Designing a minibinder against PurS

The most distinctive residue of this site is a loop methionine that follows a proline and a valine, making a small hydrophobic ridge. The target is PurS, a subunit of phosphoribosylformylglycinamidine synthase, from Puia. The site also includes a leucine-rich loop, the start of a helix and a lysine on a strand.

Target sequence: MTYSVQVKVMPLKELLDPQGKAVMGGLQNLGIRSVNDVRIGKNIYLQIEAGSAEEAKKIAEEAGQKLLANPVMEYFEISVN

The binder has 83 residues and meets PurS mainly through its second and third helices.

Starting binder: SEEEELEELLEIFEEEAKEIIKKLKEEGNEEAAELFKEWFKQFKKHFKKNFKKLKKAGYDLDKIKKMMLASIAETAAFLAALQ

All the structures and binding outcomes here come from computation, and none has been measured. Mutations are always in the binder, and each variant is compared with the parent sequence, meaning the best design up to that point.

1. M68->K puts a charge on helix 3, where methionine rests against target V72 and M73. The mutation is predicted to diminish binding severely. No reliable bound structure emerges, probably because burying lysine against this ridge strips water from its charge without compensation.

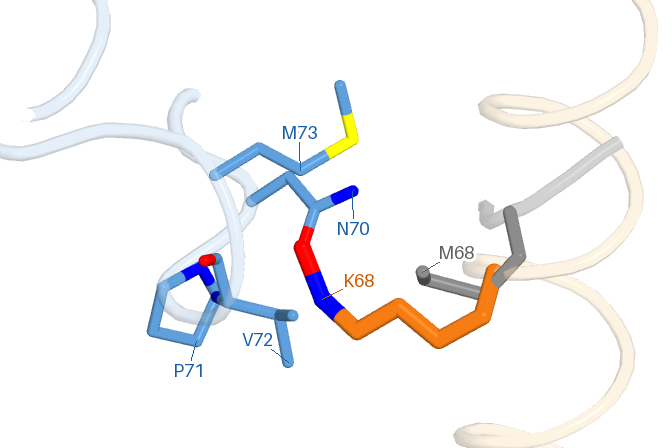
M68->K beside target P71, V72 and M73, with the old side chain gray, the new one orange and target residues blue. Throughout, dashed lines are the polar contacts of just the one model drawn; the text follows the consensus of the predictions, so the two can differ.

2. F78->S removes a helix 3 ring that covers target Q19, V23 and I40. Predicted binding hardly moves, and the parent sequence stays. Serine keeps only Q19, which binder L82 now also reaches, so the ring's wider coverage seems dispensable here.

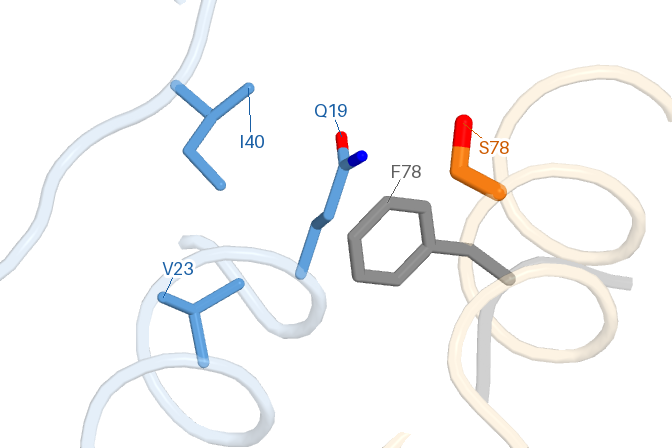
F78->S with target Q19, V23 and I40.

3. L35->A and F47->V shrink two helix 2 residues: the leucine lies against target K21 and A22, while the phenylalanine just grazes target V72. Together they are expected to hurt. The complex becomes uncertain, which could reflect lost hydrophobic contact or looser packing within the binder, and neither mutation can be singled out.

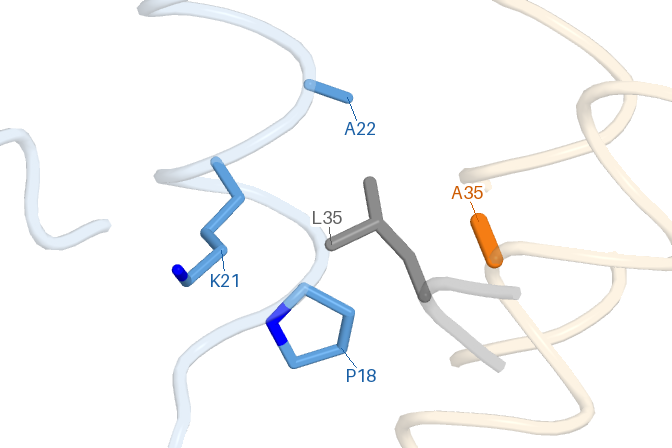
L35->A with target P18, K21 and A22.

4. M68->Y and E74->D alter helix 3, where the methionine meets target V72 and M73 and the glutamate forms a salt bridge with target K42. This pair is predicted to diminish binding sharply, leaving no dependable model of the complex. Tyrosine may be too bulky and rigid for the ridge, and aspartate may be too short to reach the lysine.

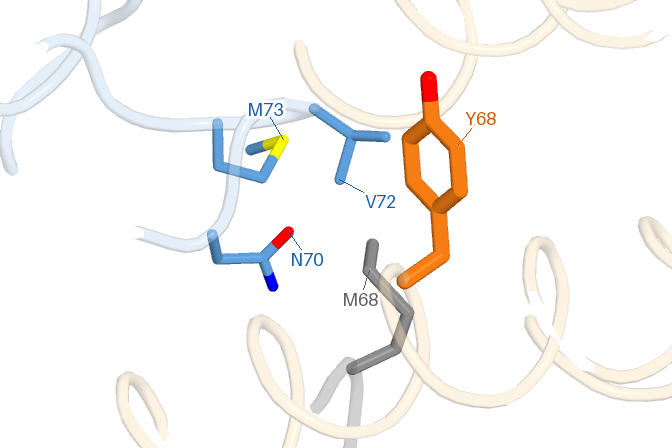
M68->Y with target N70, V72 and M73.

5. F78->M trades the ring over target Q19, V23 and I40 for a flexible chain, and is expected to hurt. Methionine holds only Q19; binder L82 also gains Q19, while binder E38 loses target L16. Serine gave up V23 and I40 without penalty, so losing those contacts does not explain this result.

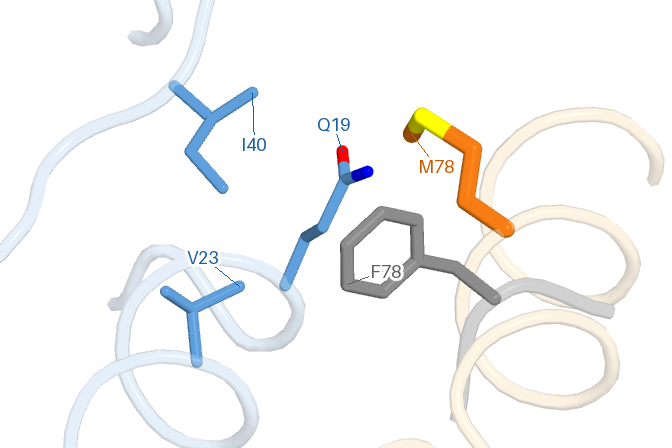
F78->M with target Q19, V23 and I40.

6. K63->W and M68->R replace a helix 3 lysine that hydrogen-bonds to the backbone of target K66 and the methionine on target V72 and M73. Predicted binding is greatly diminished, and the binder cannot be placed with confidence. A charge at position 68 is a plausible cause, as in variant 1, though the tryptophan may contribute.

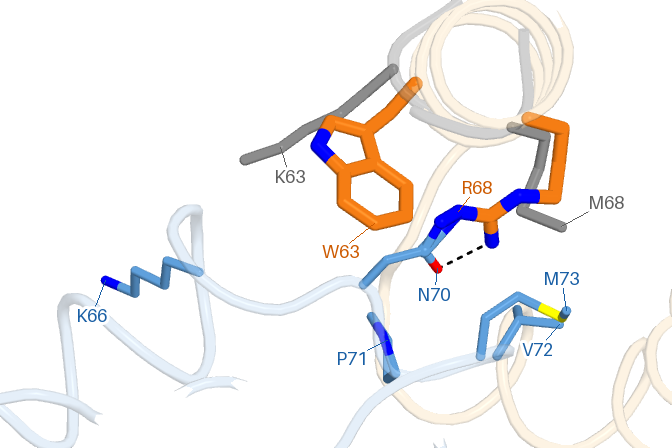
M68->R and K63->W with target K66, P71, V72 and M73.

7. F78->M and L82->F move the aromatic ring a turn along helix 3. In the parent sequence, F78 touches target Q19, V23 and I40, and L82 touches target A22 and V23. The variant is expected to hurt binding and yields no trustworthy structure. F78->M was already unfavorable alone, and the new ring apparently does not rescue it.

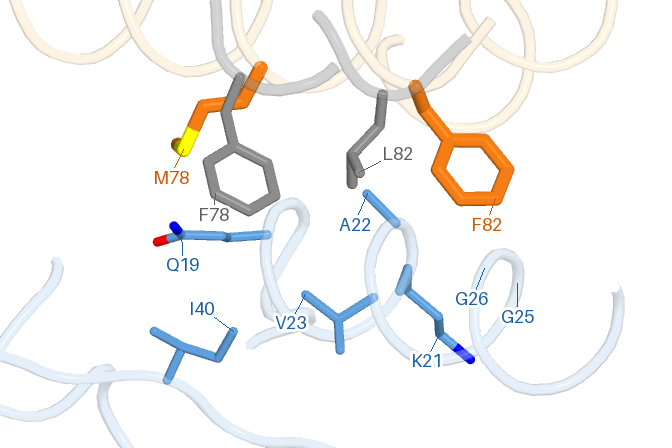
L82->F and F78->M with target Q19, A22, V23 and I40.

8. K63->R and F78->I change the hydrogen-bond donor to target K66 and the ring over target Q19, V23 and I40. The prediction is diminished binding. Arginine preserves the backbone bond, isoleucine sits on target P18 and Q19, and binder S71 gains target M73. However, binder Q42 leaves target L16 and binder L35 leaves target A22, suggesting that helix 2 is less well seated.

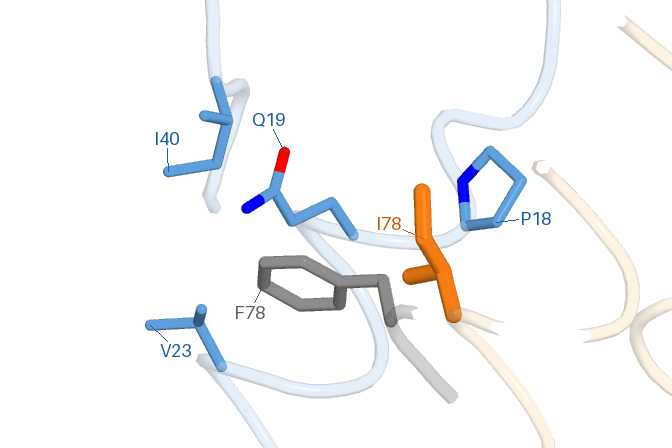
F78->I with target P18, Q19, V23 and I40.

9. H46->S shrinks a helix 2 residue touching target L12, L15 and V72, while T75->W enlarges a helix 3 residue on target P18. The combination is expected to hurt badly. With no credible complex to inspect, crowding of P18 by tryptophan is only a guess, and the serine's share is unknown.

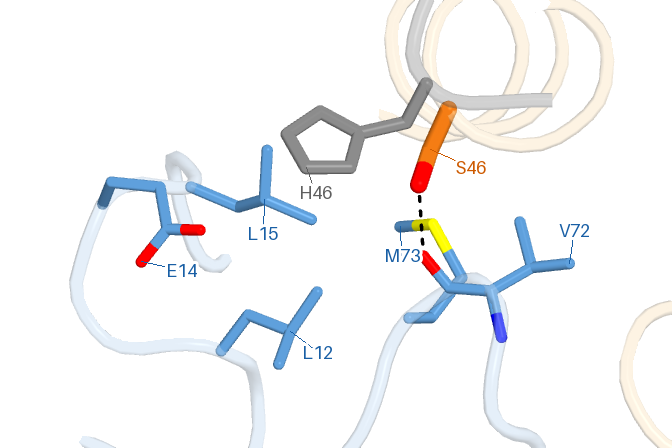
H46->S with target L12, L15 and V72.

10. F43->Y adds a hydroxyl to the helix 2 ring that leans on target M73. It is predicted to boost binding substantially, and this variant becomes the parent sequence. Tyrosine touches the same methionine, so the contacts do not explain the gain. The hydroxyl might suit a partly polar environment while the ring preserves the packing.

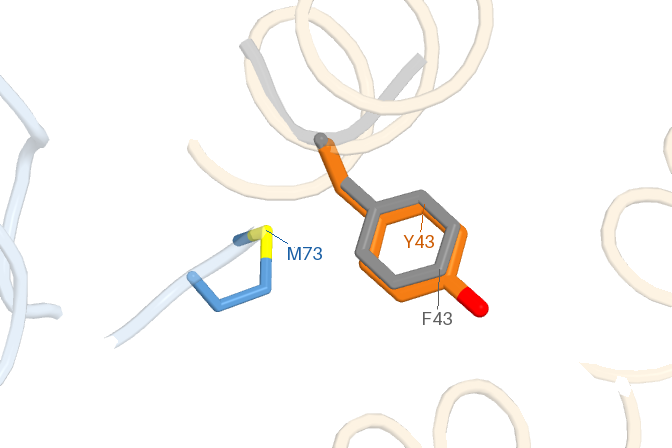
F43->Y with target M73.

11. N50->K and T75->N replace a helix 2 asparagine that only brushes target V72 and the threonine on target P18. They are expected to help, and both are carried forward. K50 lies along V72 and hydrogen-bonds to the backbone of target P71, while N75 keeps P18 and adds a hydrogen bond to target Q19. Binder F47 also settles onto V72. Either mutation could be responsible, since each combines packing with a new polar contact.

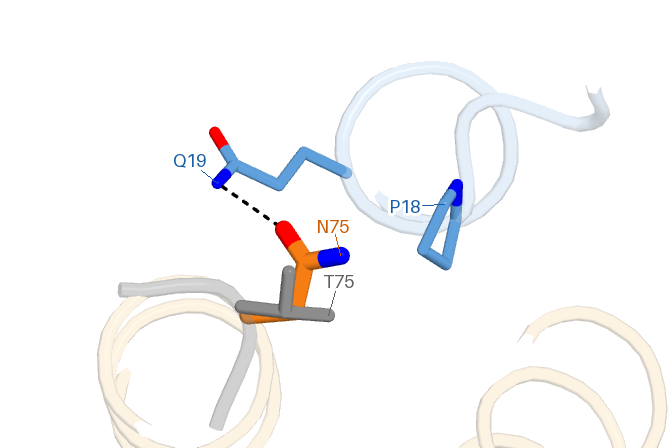
T75->N with target P18 and Q19.

12. E38->Y and E74->Q remove two acids. Binder E38, on helix 2, touches target L16; binder E74 pairs with target K42 but also sits near the target's own E74. The variant is predicted to diminish binding markedly. Tyrosine retains L16, but glutamine only skims target Q19 and K42, and binder K50 slips off target V72. The salt bridge probably outweighs the nearby repulsion, although its loss is not tested alone.

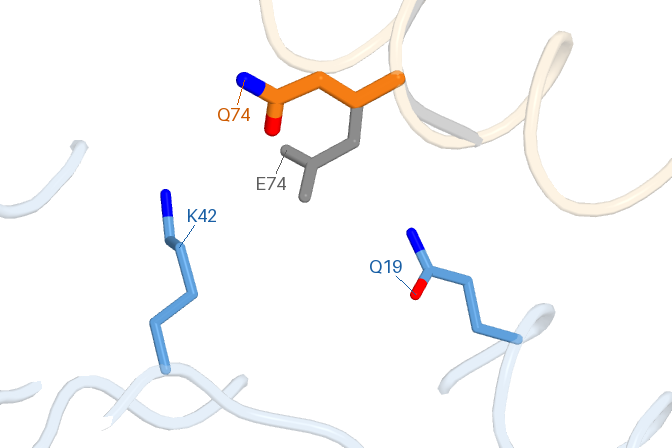
E74->Q with target Q19 and K42.

13. L82->N puts a polar group at the end of helix 3, where leucine covers target A22 and V23. Binding is expected to stay about level, and the parent sequence keeps leucine. Asparagine makes no lasting contact, implying that this edge of the interface contributes little.

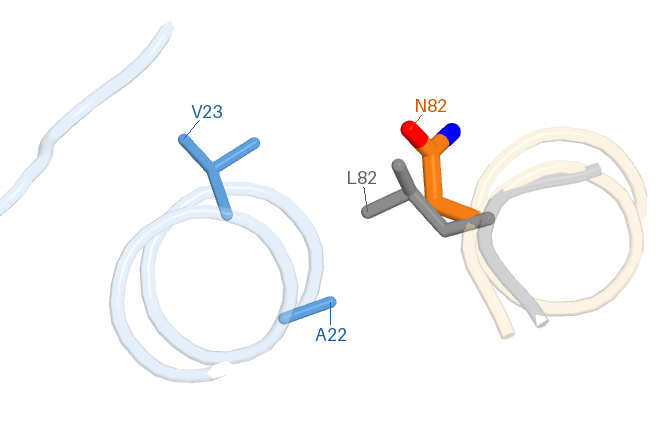
L82->N with target A22 and V23.

14. L35->E and Y59->S change the leucine on target K21 and A22 and a loop tyrosine that now rests on target P71. These mutations are expected to hurt. Glutamate touches K21 without a salt bridge and loses A22, serine has no stable partner, and binder F78 loses target I40. Reduced hydrophobic coverage at either mutated position could account for it.

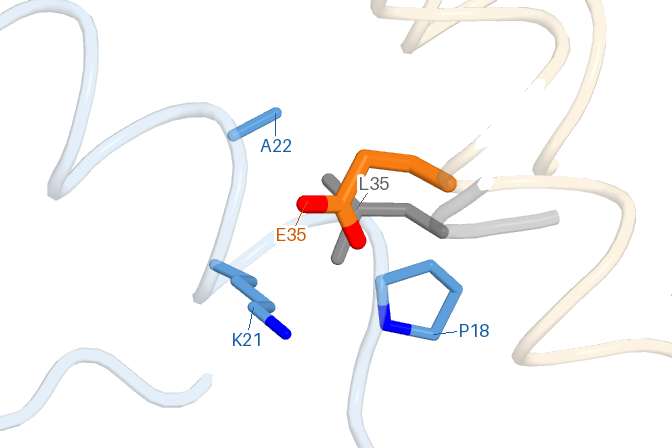
L35->E with target P18, K21 and A22.

15. L35->H and Q42->M replace that same leucine and a helix 2 glutamine that lies across target L15 and L16, hydrogen-bonding to the L16 backbone. Modelled binding diminishes steeply. Both new residues keep their neighbors, but methionine cannot make the hydrogen bond. Binder W39, M68 and L79 lose target L16, M73 and P18, respectively. A new salt bridge from binder E38 to target K21, and hydrogen bonds from binder Y43 and S71 to target N70, do not compensate. Q42 may hold the binder in register, though the histidine could also matter.

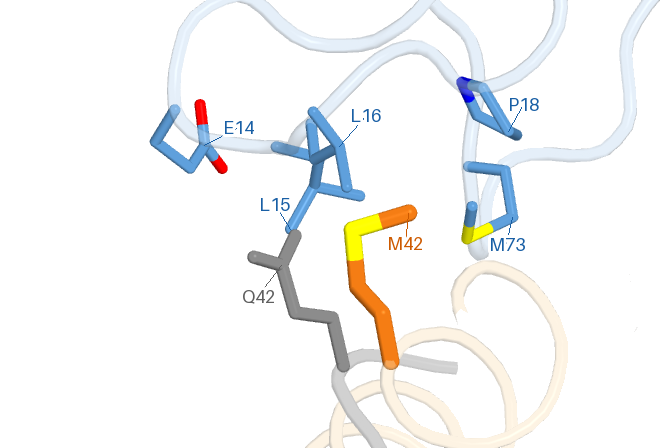
Q42->M with target L15, L16, P18 and M73.

16. W39->F and H46->K alter helix 2, where tryptophan spans target L16, P18 and M73 and histidine now touches only target L15. The pair is predicted to diminish binding. Phenylalanine loses L16, while lysine reaches target V72 and forms a salt bridge with target E14. Such an ion pair may not repay the loss of the larger ring, or lysine may carry its own cost.

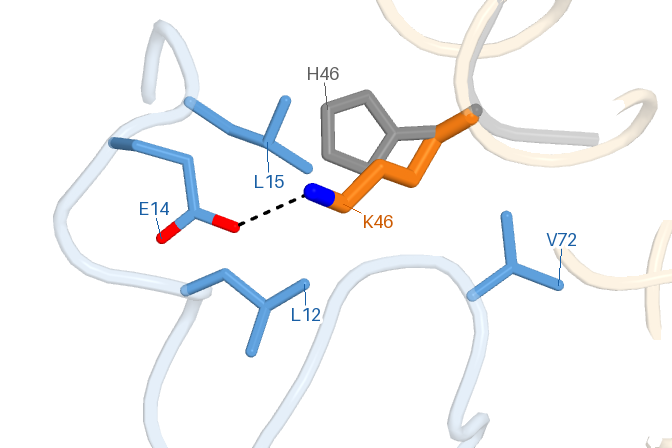
H46->K with target E14, L15 and V72.

17. A32->G and H46->A trim helix 2 at an alanine with no persistent target contact and at the histidine on target L15. This is predicted to boost binding, and both mutations join the parent sequence. Glycine stays out of contact, A46 only grazes target V72 and M73, and binder S71 gains a hydrogen bond to target N70. Removing the histidine may let the binder settle better, but the glycine's effect cannot be separated out.

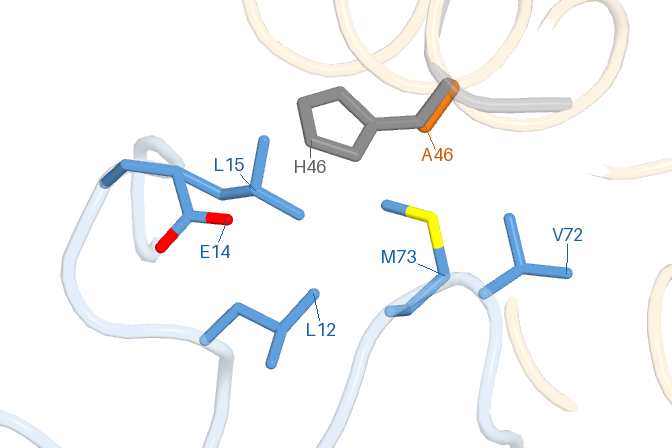
H46->A with target L15, V72 and M73.

18. W39->V and M67->Y replace the tryptophan spanning target L16, P18 and M73 and a helix 3 methionine on target N70 and P71. The variant is expected to hurt considerably and is not kept. Valine misses M73. Tyrosine keeps N70 but exchanges P71 for target L67, hydrogen-bonding to its backbone. Binder L54 shifts from target V72 to P71, and binder K63 loses its bond to target K66. These and other rearrangements suggest a poorer fit, to which either mutation may contribute.

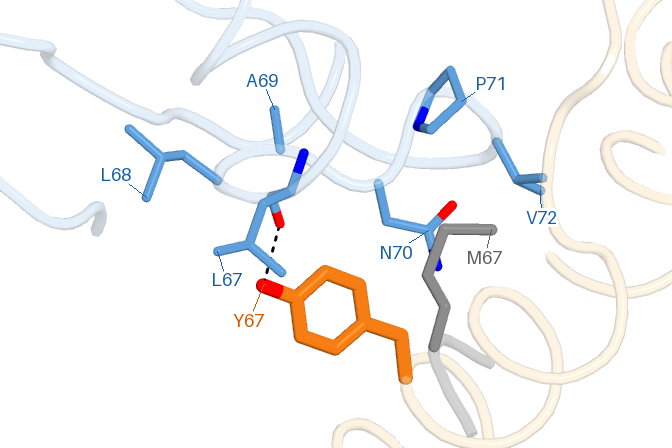
M67->Y with target L67, N70, P71 and V72.

The best design is variant 17, carrying A32->G, F43->Y, H46->A, N50->K and T75->N. It is predicted to bind far better than the starting design, and its interface is modelled with confidence.

Final binder: SEEEELEELLEIFEEEAKEIIKKLKEEGNEEGAELFKEWFKQYKKAFKKKFKKLKKAGYDLDKIKKMMLASIAENAAFLAALQ

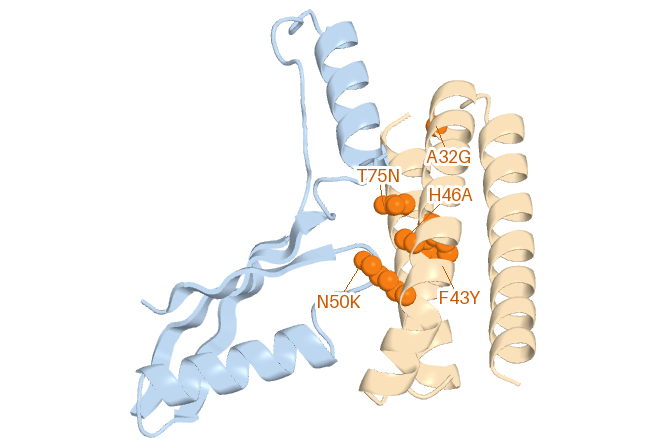
The whole final complex, with the target pale blue, the binder pale orange and side chains that differ from the start as orange spheres.

The predictions favor a binder that covers the target's P71, V72 and M73 ridge with well-fitted, mostly hydrophobic side chains. The clearest evidence, from single mutations, supports tyrosine over phenylalanine at binder position 43 and methionine over lysine at 68. Paired mutations suggest keeping tryptophan at 39, methionine at 67 and leucine at 35.

Around that core, the favored designs make specific polar contacts: binder Q42 to the backbone of target L16, binder K50 to the backbone of target P71 and V72, binder N75 to target Q19, and binder E74 to target K42. Alanine suits position 46, at least alongside glycine at 32. Position 82 tolerates asparagine, and 78 accepts phenylalanine or serine but disfavors methionine. The predictions argue against a charge at 68 and, less directly, against large rings at 68 or 75, a smaller residue at 39, and giving up the hydrogen bond at 42 or the salt bridge at 74.